The starting design is a nanobody modelled against a phage integrase family protein from Riemerella.

Target: MKNKIILDNKIIDYVCQELRDRIEKKYPPYKSYINFIYEYGCRINELFDFRISYNAEINKVEIIPQKKNNTRILEVTKPEVLKWIEEINMTQPLFHLNKRNLQRIIEVEMPINGLMCGNKKIGGHIFRHNYIKKMEEKGYSIEKMDLIMGYTTQSVANTYAVSEIYYKN

Starting nanobody: QVQLQESGGGLVQAGGSLRLSCAVSGIISKKALFYWYRQAPGKQRELVAIILGEGTRVYADSAKGRFTISRDNTKNTVYLQMDNLKPEDTAVYYCNALPKGEDYWGQGTQVTVSS

Here is the predicted structure of the unmutated complex.
Amino acid sequence: MKNKIILDNKIIDYVCQELRDRIEKKYPPYKSYINFIYEYGCRINELFDFRISYNAEINKVEIIPQKKNNTRILEVTKPEVLKWIEEINMTQPLFHLNKRNLQRIIEVEMPINGLMCGNKKIGGHIFRHNYIKKMEEKGYSIEKMDLIMGYTTQSVANTYAVSEIYYKN
Amino acid sequence: QVQLQESGGGLVQAGGSLRLSCAVSGIISKKALFYWYRQAPGKQRELVAIILGEGTRVYADSAKGRFTISRDNTKNTVYLQMDNLKPEDTAVYYCNALPKGEDYWGQGTQVTVSS
């Protein structure tokens, strides 16, 4: 049986920052997309089809999920977020800016080969796992994290417990 | 430009010890991630140990309790202390770092453990 090396949260966050920085540099049209997914831990597909918006009436970020989950209503964590949302929504009609390409770019630019989650190579879900781990490190309750992620029938407790990121030797 | 150079390999009897060095030339963040991996003939590369910045360390099961990764920022060097060596530890050992990444591969340093 081959060894699995479960990676510490600090290592995973460092990998996420490096992946973001590489994509920002090599693929400038995706700059706002990769910065947003690092900041809010959404799914790749939630970056597209106008699912992301800024609600000026309440000064919140909104992310409409693809599935049965609740809309995520989130703090504006920094001024750059508003620029990212604007740029994401302005560039969606442009050809070649799509979820399949971004997913492939993330796989190609992953800085450490061999990272797995379950039985699959990890892709953009690395940002979502990292986001949840950061909330856990800040001491958020499971209930608060479920609200932030928009979970209804799922829970961070179940997803977190099953979805370890490891290096496959 | 950052360059990495492995050294410290050699022939050792089972139960012995070696200390591998990864000399870093150039400027690299003190928060950078360093890792050692090894490759035996005819086998795929194995990750052995990771160190992030000043202290977060992770080891493969085959290395736990026997190997220690460390970093000396004053000498700009990363080490792999290998104790209680076994014949199955025979391999070429390589170091690497982020942000330098998977596109660079040094010559490595040969470790041979005789029974």
């Amino acid at each position: 049986m081959k060894n699995k090396i479960i990676l510490d949260n600090k290592i995973i966050d460092y990998v996420c920052q490096e992946l973001r920085d590489r994509i920002e540099k090599k693929y400038p049209p995706y700059k706002s997309y990769i910065n947003f997914i690092y900041e809010y831990g959404c799914r790749i597909n939630e970056l597209f089809d106008f699912r992301i918006s800024y609600n000026a009436e309440i000064n919140k970020v909104e992310i409409i999920p693809q599935k049965k989950n609740n809309t995520r209503i989130l703090e504006v964590t920094k001024p750059e977020v508003l620029k990212w949302i604007e740029e994401i929504n302005m560039t969606q009609p442009l050809f070649h800016l799509n979820k399949r390409n971004l997913q492939r770019i993330i796989e190609v630019e992953m800085p450490i080969n061999g990272l797995m989650c379950g039985n699959k190579k990890i892709g953009g879900h690395i940002f979502r796992h990292n986001y949840i781990k950061k909330m856990e490190e800040k001491g958020y309750s499971i209930e608060k994290m479920d609200l932030i992620m928009g979970y209804t029938t799922q829970s961070v407790a179940n997803t977190y417990a099953v979805s370890e990121i490891y290096y496959k030797n | 430009q950052v360059q990495l150079q492995e050294s410290g390999g050699g022939l050792v009897q089972a139960g012995g010890s070696l200390r591998l060095s990864c000399a870093v030339s150039g400027i690299i963040s003190k928060k950078a991630l360093f890792y050692w991996y090894r490759q035996a003939p005819g086998k795929q590369r194995e990750l052995v140990a990771i160190i992030l910045g000043e202290g977060t360390r992770v080891y493969a099961d085959s290395a736990k309790g026997r190997f220690t990764i460390s970093r000396d920022n004053t000498k700009n060097t990363v080490y792999l202390q290998m104790d209680n060596l076994k014949p199955e530890d025979t391999a070429v050992y390589y170091c690497n770092a982020l942000p330098k990444g998977e596109d660079y591969w040094g010559q490595g340093t040969q470790v041979t453990v005789s029974s």

Numbering runs sequentially along each chain, not by an antibody scheme. The binder's L33, I50, L52, T56, V58 and L98 gather around the target helix carrying I11 and Y14. Its framework lies against target N3, I5, Y167 and N169.

Every structure and binding effect here is computed, not measured. Each round mutates the baseline, the best binder so far.

## Round 1: L52Y

In CDR2, L52 rests against target K10, I11 and Y14. Does L52Y strengthen or weaken the association?

It weakens it sharply in the prediction, and no reliable binding pose emerges. Tyrosine's long, rigid ring may not fit where leucine nestles against the helix.

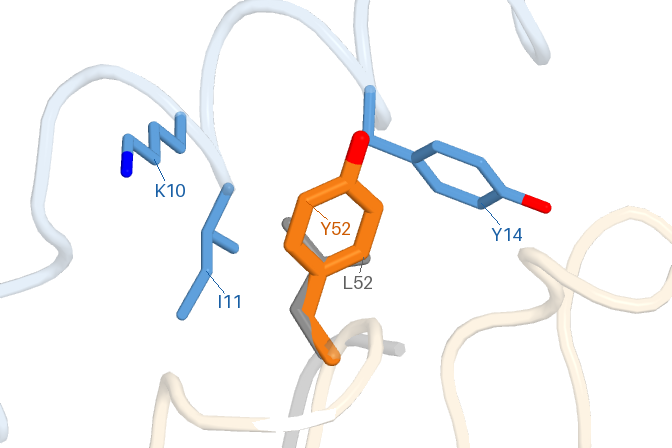
L52Y beside target K10, I11 and Y14, with the old side chain gray, the new one orange and target residues blue. Here and below, any dashes link polar atoms that lie close in one sampled model; the text counts only contacts that most of the models share.

## Round 2: L52I+Y59G+G101D+E102L

Besides that same leucine, this changes Y59, which grazes target I5, G101, which grazes target R22, and E102, which has no stable contact. Could L52I+Y59G+G101D+E102L boost binding?

No, predicted binding drops steeply, and the binder cannot be placed with confidence. Isoleucine's different branching might spoil the fit, but any of the four mutations could be responsible.

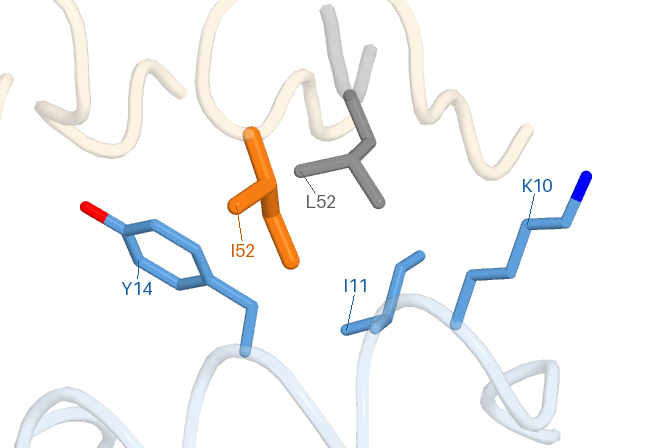
L52I with target K10, I11 and Y14.

## Round 3: L33S+I50V+V58K+Y59F

The binder's L33, I50 and V58 all meet target I11. L33 also reaches Y14, while Y59 brushes I5. Does binding rise after L33S+I50V+V58K+Y59F?

No, it is predicted to fall a long way, with no dependable pose. Shrinking two hydrophobic side chains and adding a charge plausibly undoes the packing around I11, though their effects cannot be separated.

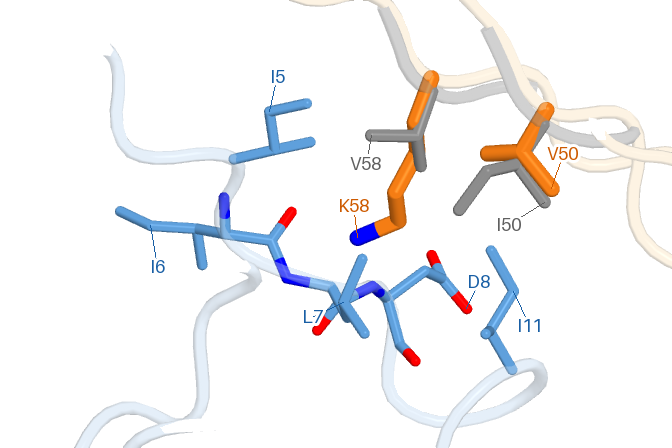
V58K and I50V near target I5, I6, L7, D8 and I11, with the variant laid onto the earlier design's pose.

## Round 4: G101R

G101, in CDR3, only skims target R22. How would a binder differing just by G101R compare?

Its predicted affinity is lower. The arginine finds no lasting partner, although the binder's P99 now meets target E18. A positive charge may be unwelcome so near R22.

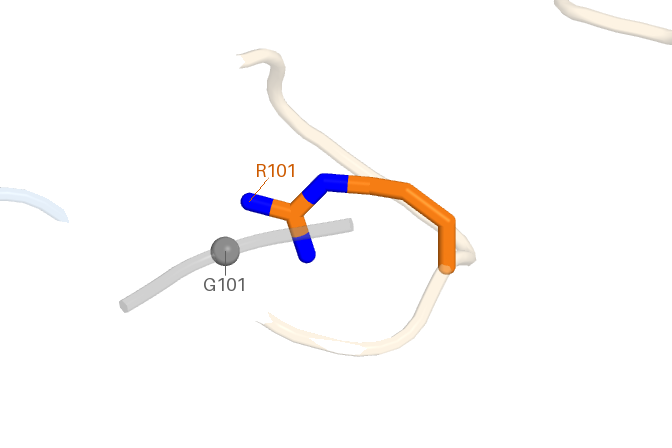
G101R, with the old binder laid onto the new pose and no target residue close enough to draw.

## Round 5: Y35W+V58S+K100S+G101A

Y35 and K100 have no consistent contact, V58 leans on target I11, and G101 skims R22. Should we expect Y35W+V58S+K100S+G101A to change binding?

Yes, for the better in the model, and this becomes the baseline. S58 hydrogen-bonds to the backbone of target I6 and D8 and touches L7. The binder's D61 and S62 gain backbone hydrogen bonds to target N3, and D61 pairs backbone to backbone with K4, while L98 loses target I112.

W35 and S100 make no regular contact, and A101 still just brushes R22. Serine securing the target's N-terminal stretch is an appealing explanation, but the gain belongs to the set.

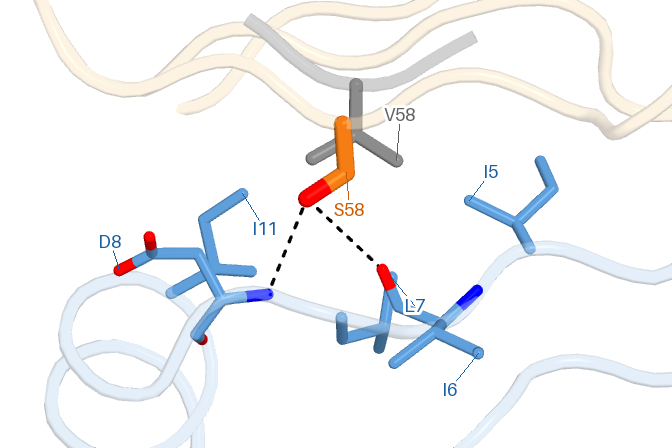
V58S with target I5, I6, L7, D8 and I11.

## Round 6: Y59L

Y59 lightly touches target K4 and I5. Does Y59L tighten or loosen the association?

Neither, by the prediction, so the baseline stays. Leucine makes the same glancing contacts. The binder's I50 and S58 pick up target I5 as A60 lets go, and D61 settles against K4. The aromatic ring seems dispensable here.

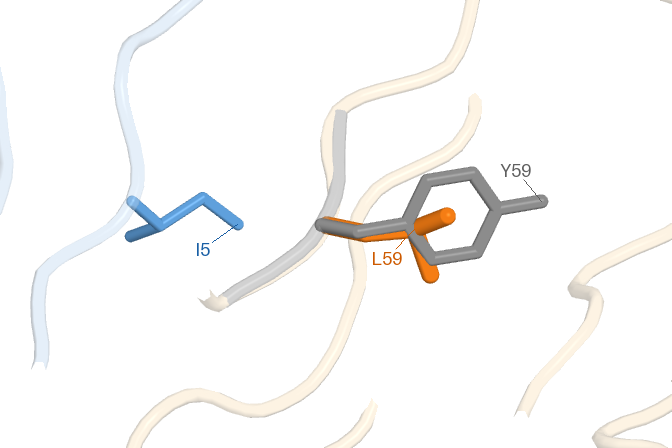
Y59L next to target I5.

## Round 7: S100G

S100 has no settled contact with the target. Could S100G improve binding?

No, predicted binding stays level, and serine remains. Glycine finds no partner either. A salt bridge appears between binder E102 and target R22, but any benefit may be offset by a floppier loop.

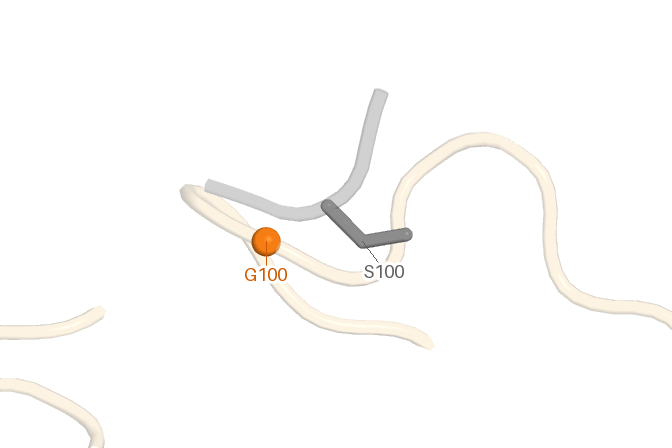
S100G, with no target residue near enough to show.

## Round 8: L52Y

L52 lies against target K10, I11 and Y14, now in the baseline from round 5. Does binding rise after L52Y in this setting?

No, predicted binding collapses, again without a trustworthy pose. The same result in two backgrounds suggests that tyrosine itself suits this site poorly.

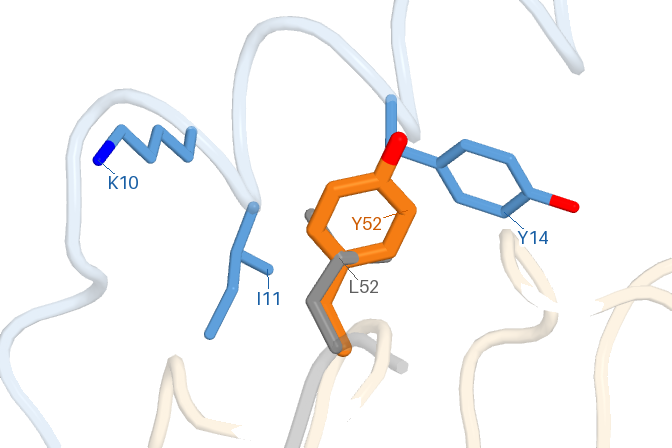
L52Y alongside target K10, I11 and Y14.

## Round 9: L98M

L98, in CDR3, sits against target Y14 and P111. Imagine the baseline with only L98M: how would its affinity compare?

Predicted affinity is roughly unchanged, and leucine stays. Methionine keeps both contacts and also reaches target E18. Either hydrophobic side chain apparently covers this patch well enough.

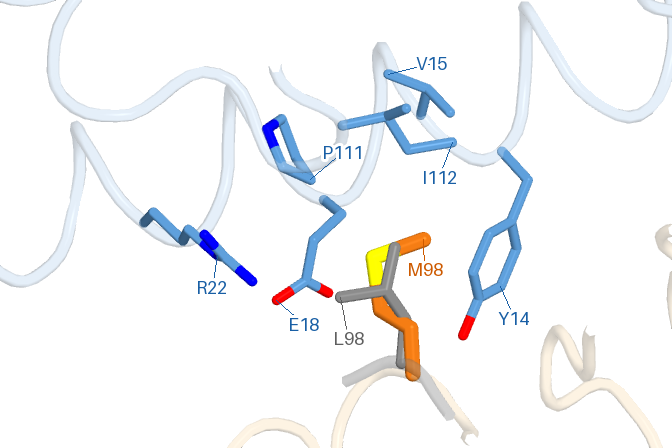
L98M among target Y14, V15, E18, R22, P111 and I112.

## Round 10: S58D+Y59M+L98Q+S100P

S58 bonds to the backbone of target I6 and D8, and Y59 brushes K4 and I5. L98 covers target Y14 and P111, while S100 has no regular partner. Should we expect S58D+Y59M+L98Q+S100P to leave binding intact?

No, the predicted change is much for the worse, and no convincing pose is found. Aspartate could repel target D8, glutamine makes a hydrophobic contact polar, and proline constrains CDR3. None is tested alone.

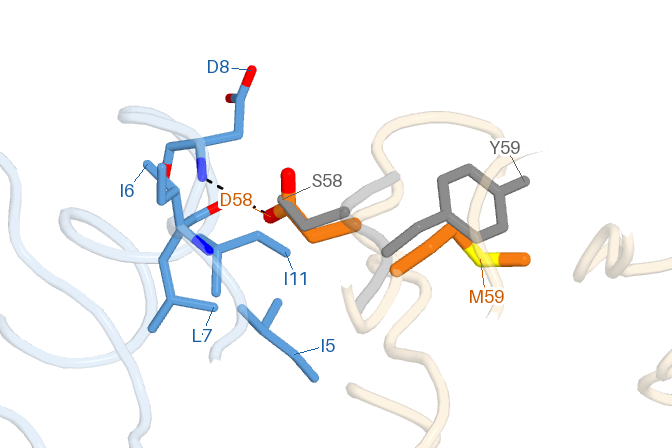
S58D and Y59M near target I5, I6, L7, D8 and I11.

## Round 11: K31D

K31, in CDR1, grazes target Y14. Does reversing its charge with K31D weaken or strengthen the association?

It does neither in the model, so lysine is retained. Aspartate grazes Y14 too, and elsewhere binder E46 gains a hydrogen bond to target N3. Charge seems to matter little at this peripheral spot.

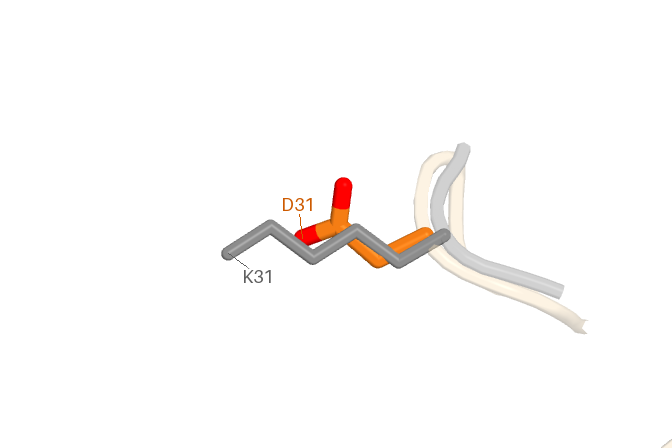
K31D, with no target residue within drawing range.

## Round 12: S58P

S58 touches target L7 and hydrogen-bonds to the backbone of I6 and D8. Could S58P boost binding?

No, it is predicted to reduce binding greatly. Proline rests on target I11 instead, and the binder's D61 loses its hydrogen bonds to N3 and K4. A new bond from binder T56 to target D8 does not make up for this. With neither a hydroxyl nor a backbone NH, proline probably cannot hold the target's N-terminal stretch, and its ring may also distort the binder's strand.

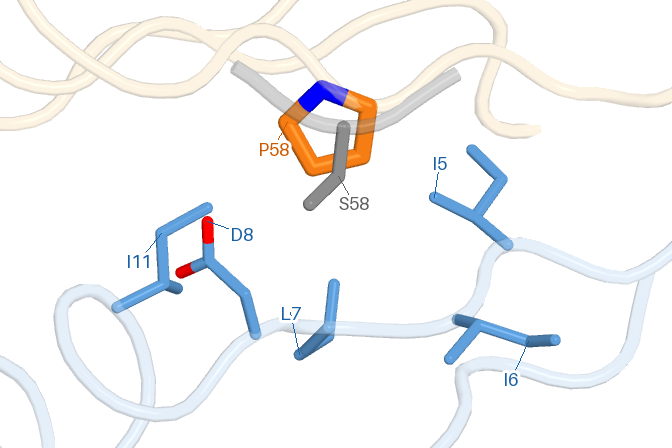
S58P with target I5, I6, L7, D8 and I11.

## Round 13: P99V

P99, in CDR3, makes only faint contact with target Y14 and E18. Does binding rise after P99V?

Yes, predicted binding rises, and valine joins the baseline. Its own contacts are just as faint. However, the backbone of binder K31 now hydrogen-bonds to target Y14, W35 meets target I112, and Y37 meets target Y167, while A60 loses I5. Removing proline's constraint may let the surrounding residues settle better.

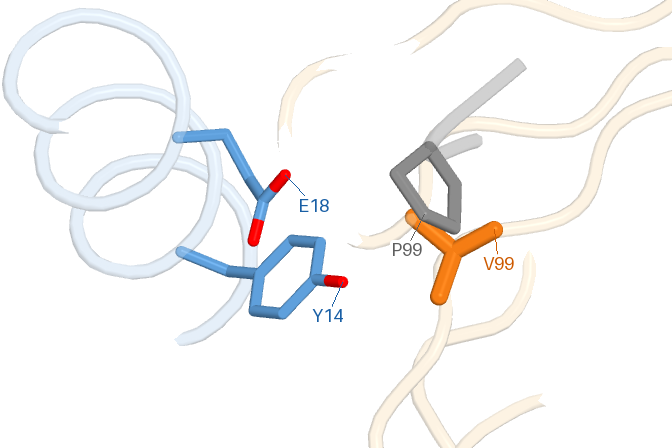
P99V beside target Y14 and E18.

## Round 14: S29F

S29, in CDR1, has no persistent target contact. How would a binder differing only by S29F compare?

Its predicted affinity is higher, making it the new baseline. Phenylalanine has no persistent contact either, and binder Y37 and L52 lose target Y167 and K10, respectively. The contacts do not explain this gain.

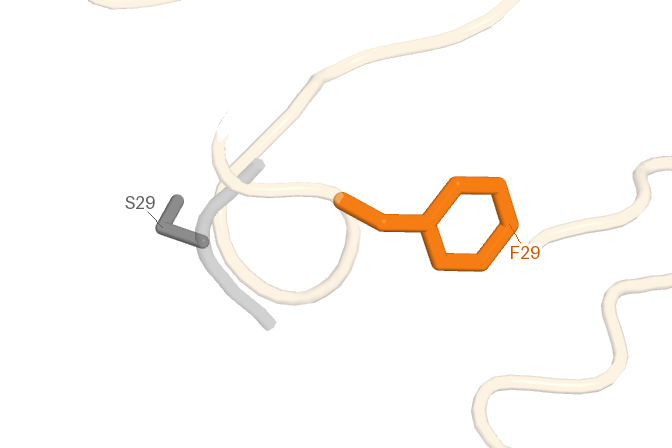
S29F, with the old binder laid onto the new pose and no target residue close enough to draw.

## Round 15: W35F

W35 now lies against target I112. Should we expect W35F to preserve binding or change it?

The model has it changing for the worse, so tryptophan stays. Phenylalanine still reaches I112, but binder S58 loses its packing with target I5 and L7, which A60 and I50 pick up. The larger ring may help seat the whole binder, with effects beyond its own contact.

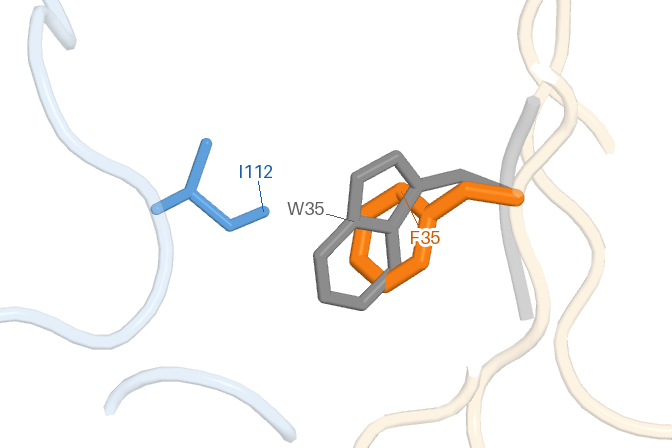
W35F against target I112.

## What this target wants

The best design comes from round 14 and carries S29F+Y35W+V58S+P99V+K100S+G101A. It is predicted to bind far better than the start, with a confidently modelled interface.

Final nanobody: QVQLQESGGGLVQAGGSLRLSCAVSGIIFKKALFWWYRQAPGKQRELVAIILGEGTRSYADSAKGRFTISRDNTKNTVYLQMDNLKPEDTAVYYCNALVSAEDYWGQGTQVTVSS

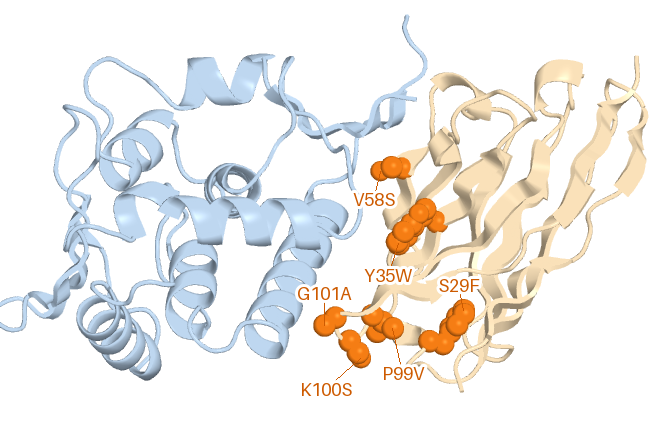
The final complex, with the target pale blue, the binder pale orange and side chains that differ from the start as orange spheres.

The predictions favor hydrophobic cover for target I11 and Y14, supplied by binder L33, I50, L52 and L98, with methionine equally acceptable at 98. Binder position 35 does better with tryptophan than phenylalanine against target I112. In the framework, L47 covers target I5 and Y167 throughout the change from first design to last.

Polar contacts flank this core. Serine at binder position 58 bonds to the backbone of target I6 and D8, while D61 and S62 hold N3 and K4. In the final model, the backbone of binder S100 and A101 bonds to target E18, and E102 and D103 form salt bridges with K25 and R22, respectively.

The predictions also favor valine over proline at binder position 99 and, for unclear reasons, phenylalanine at 29. Positions 31, 59 and 100 tolerate the single swaps tried. The residues to avoid are tyrosine at 52, proline at 58 and arginine at 101, and combinations that shrink the hydrophobic core or make it polar also fare badly.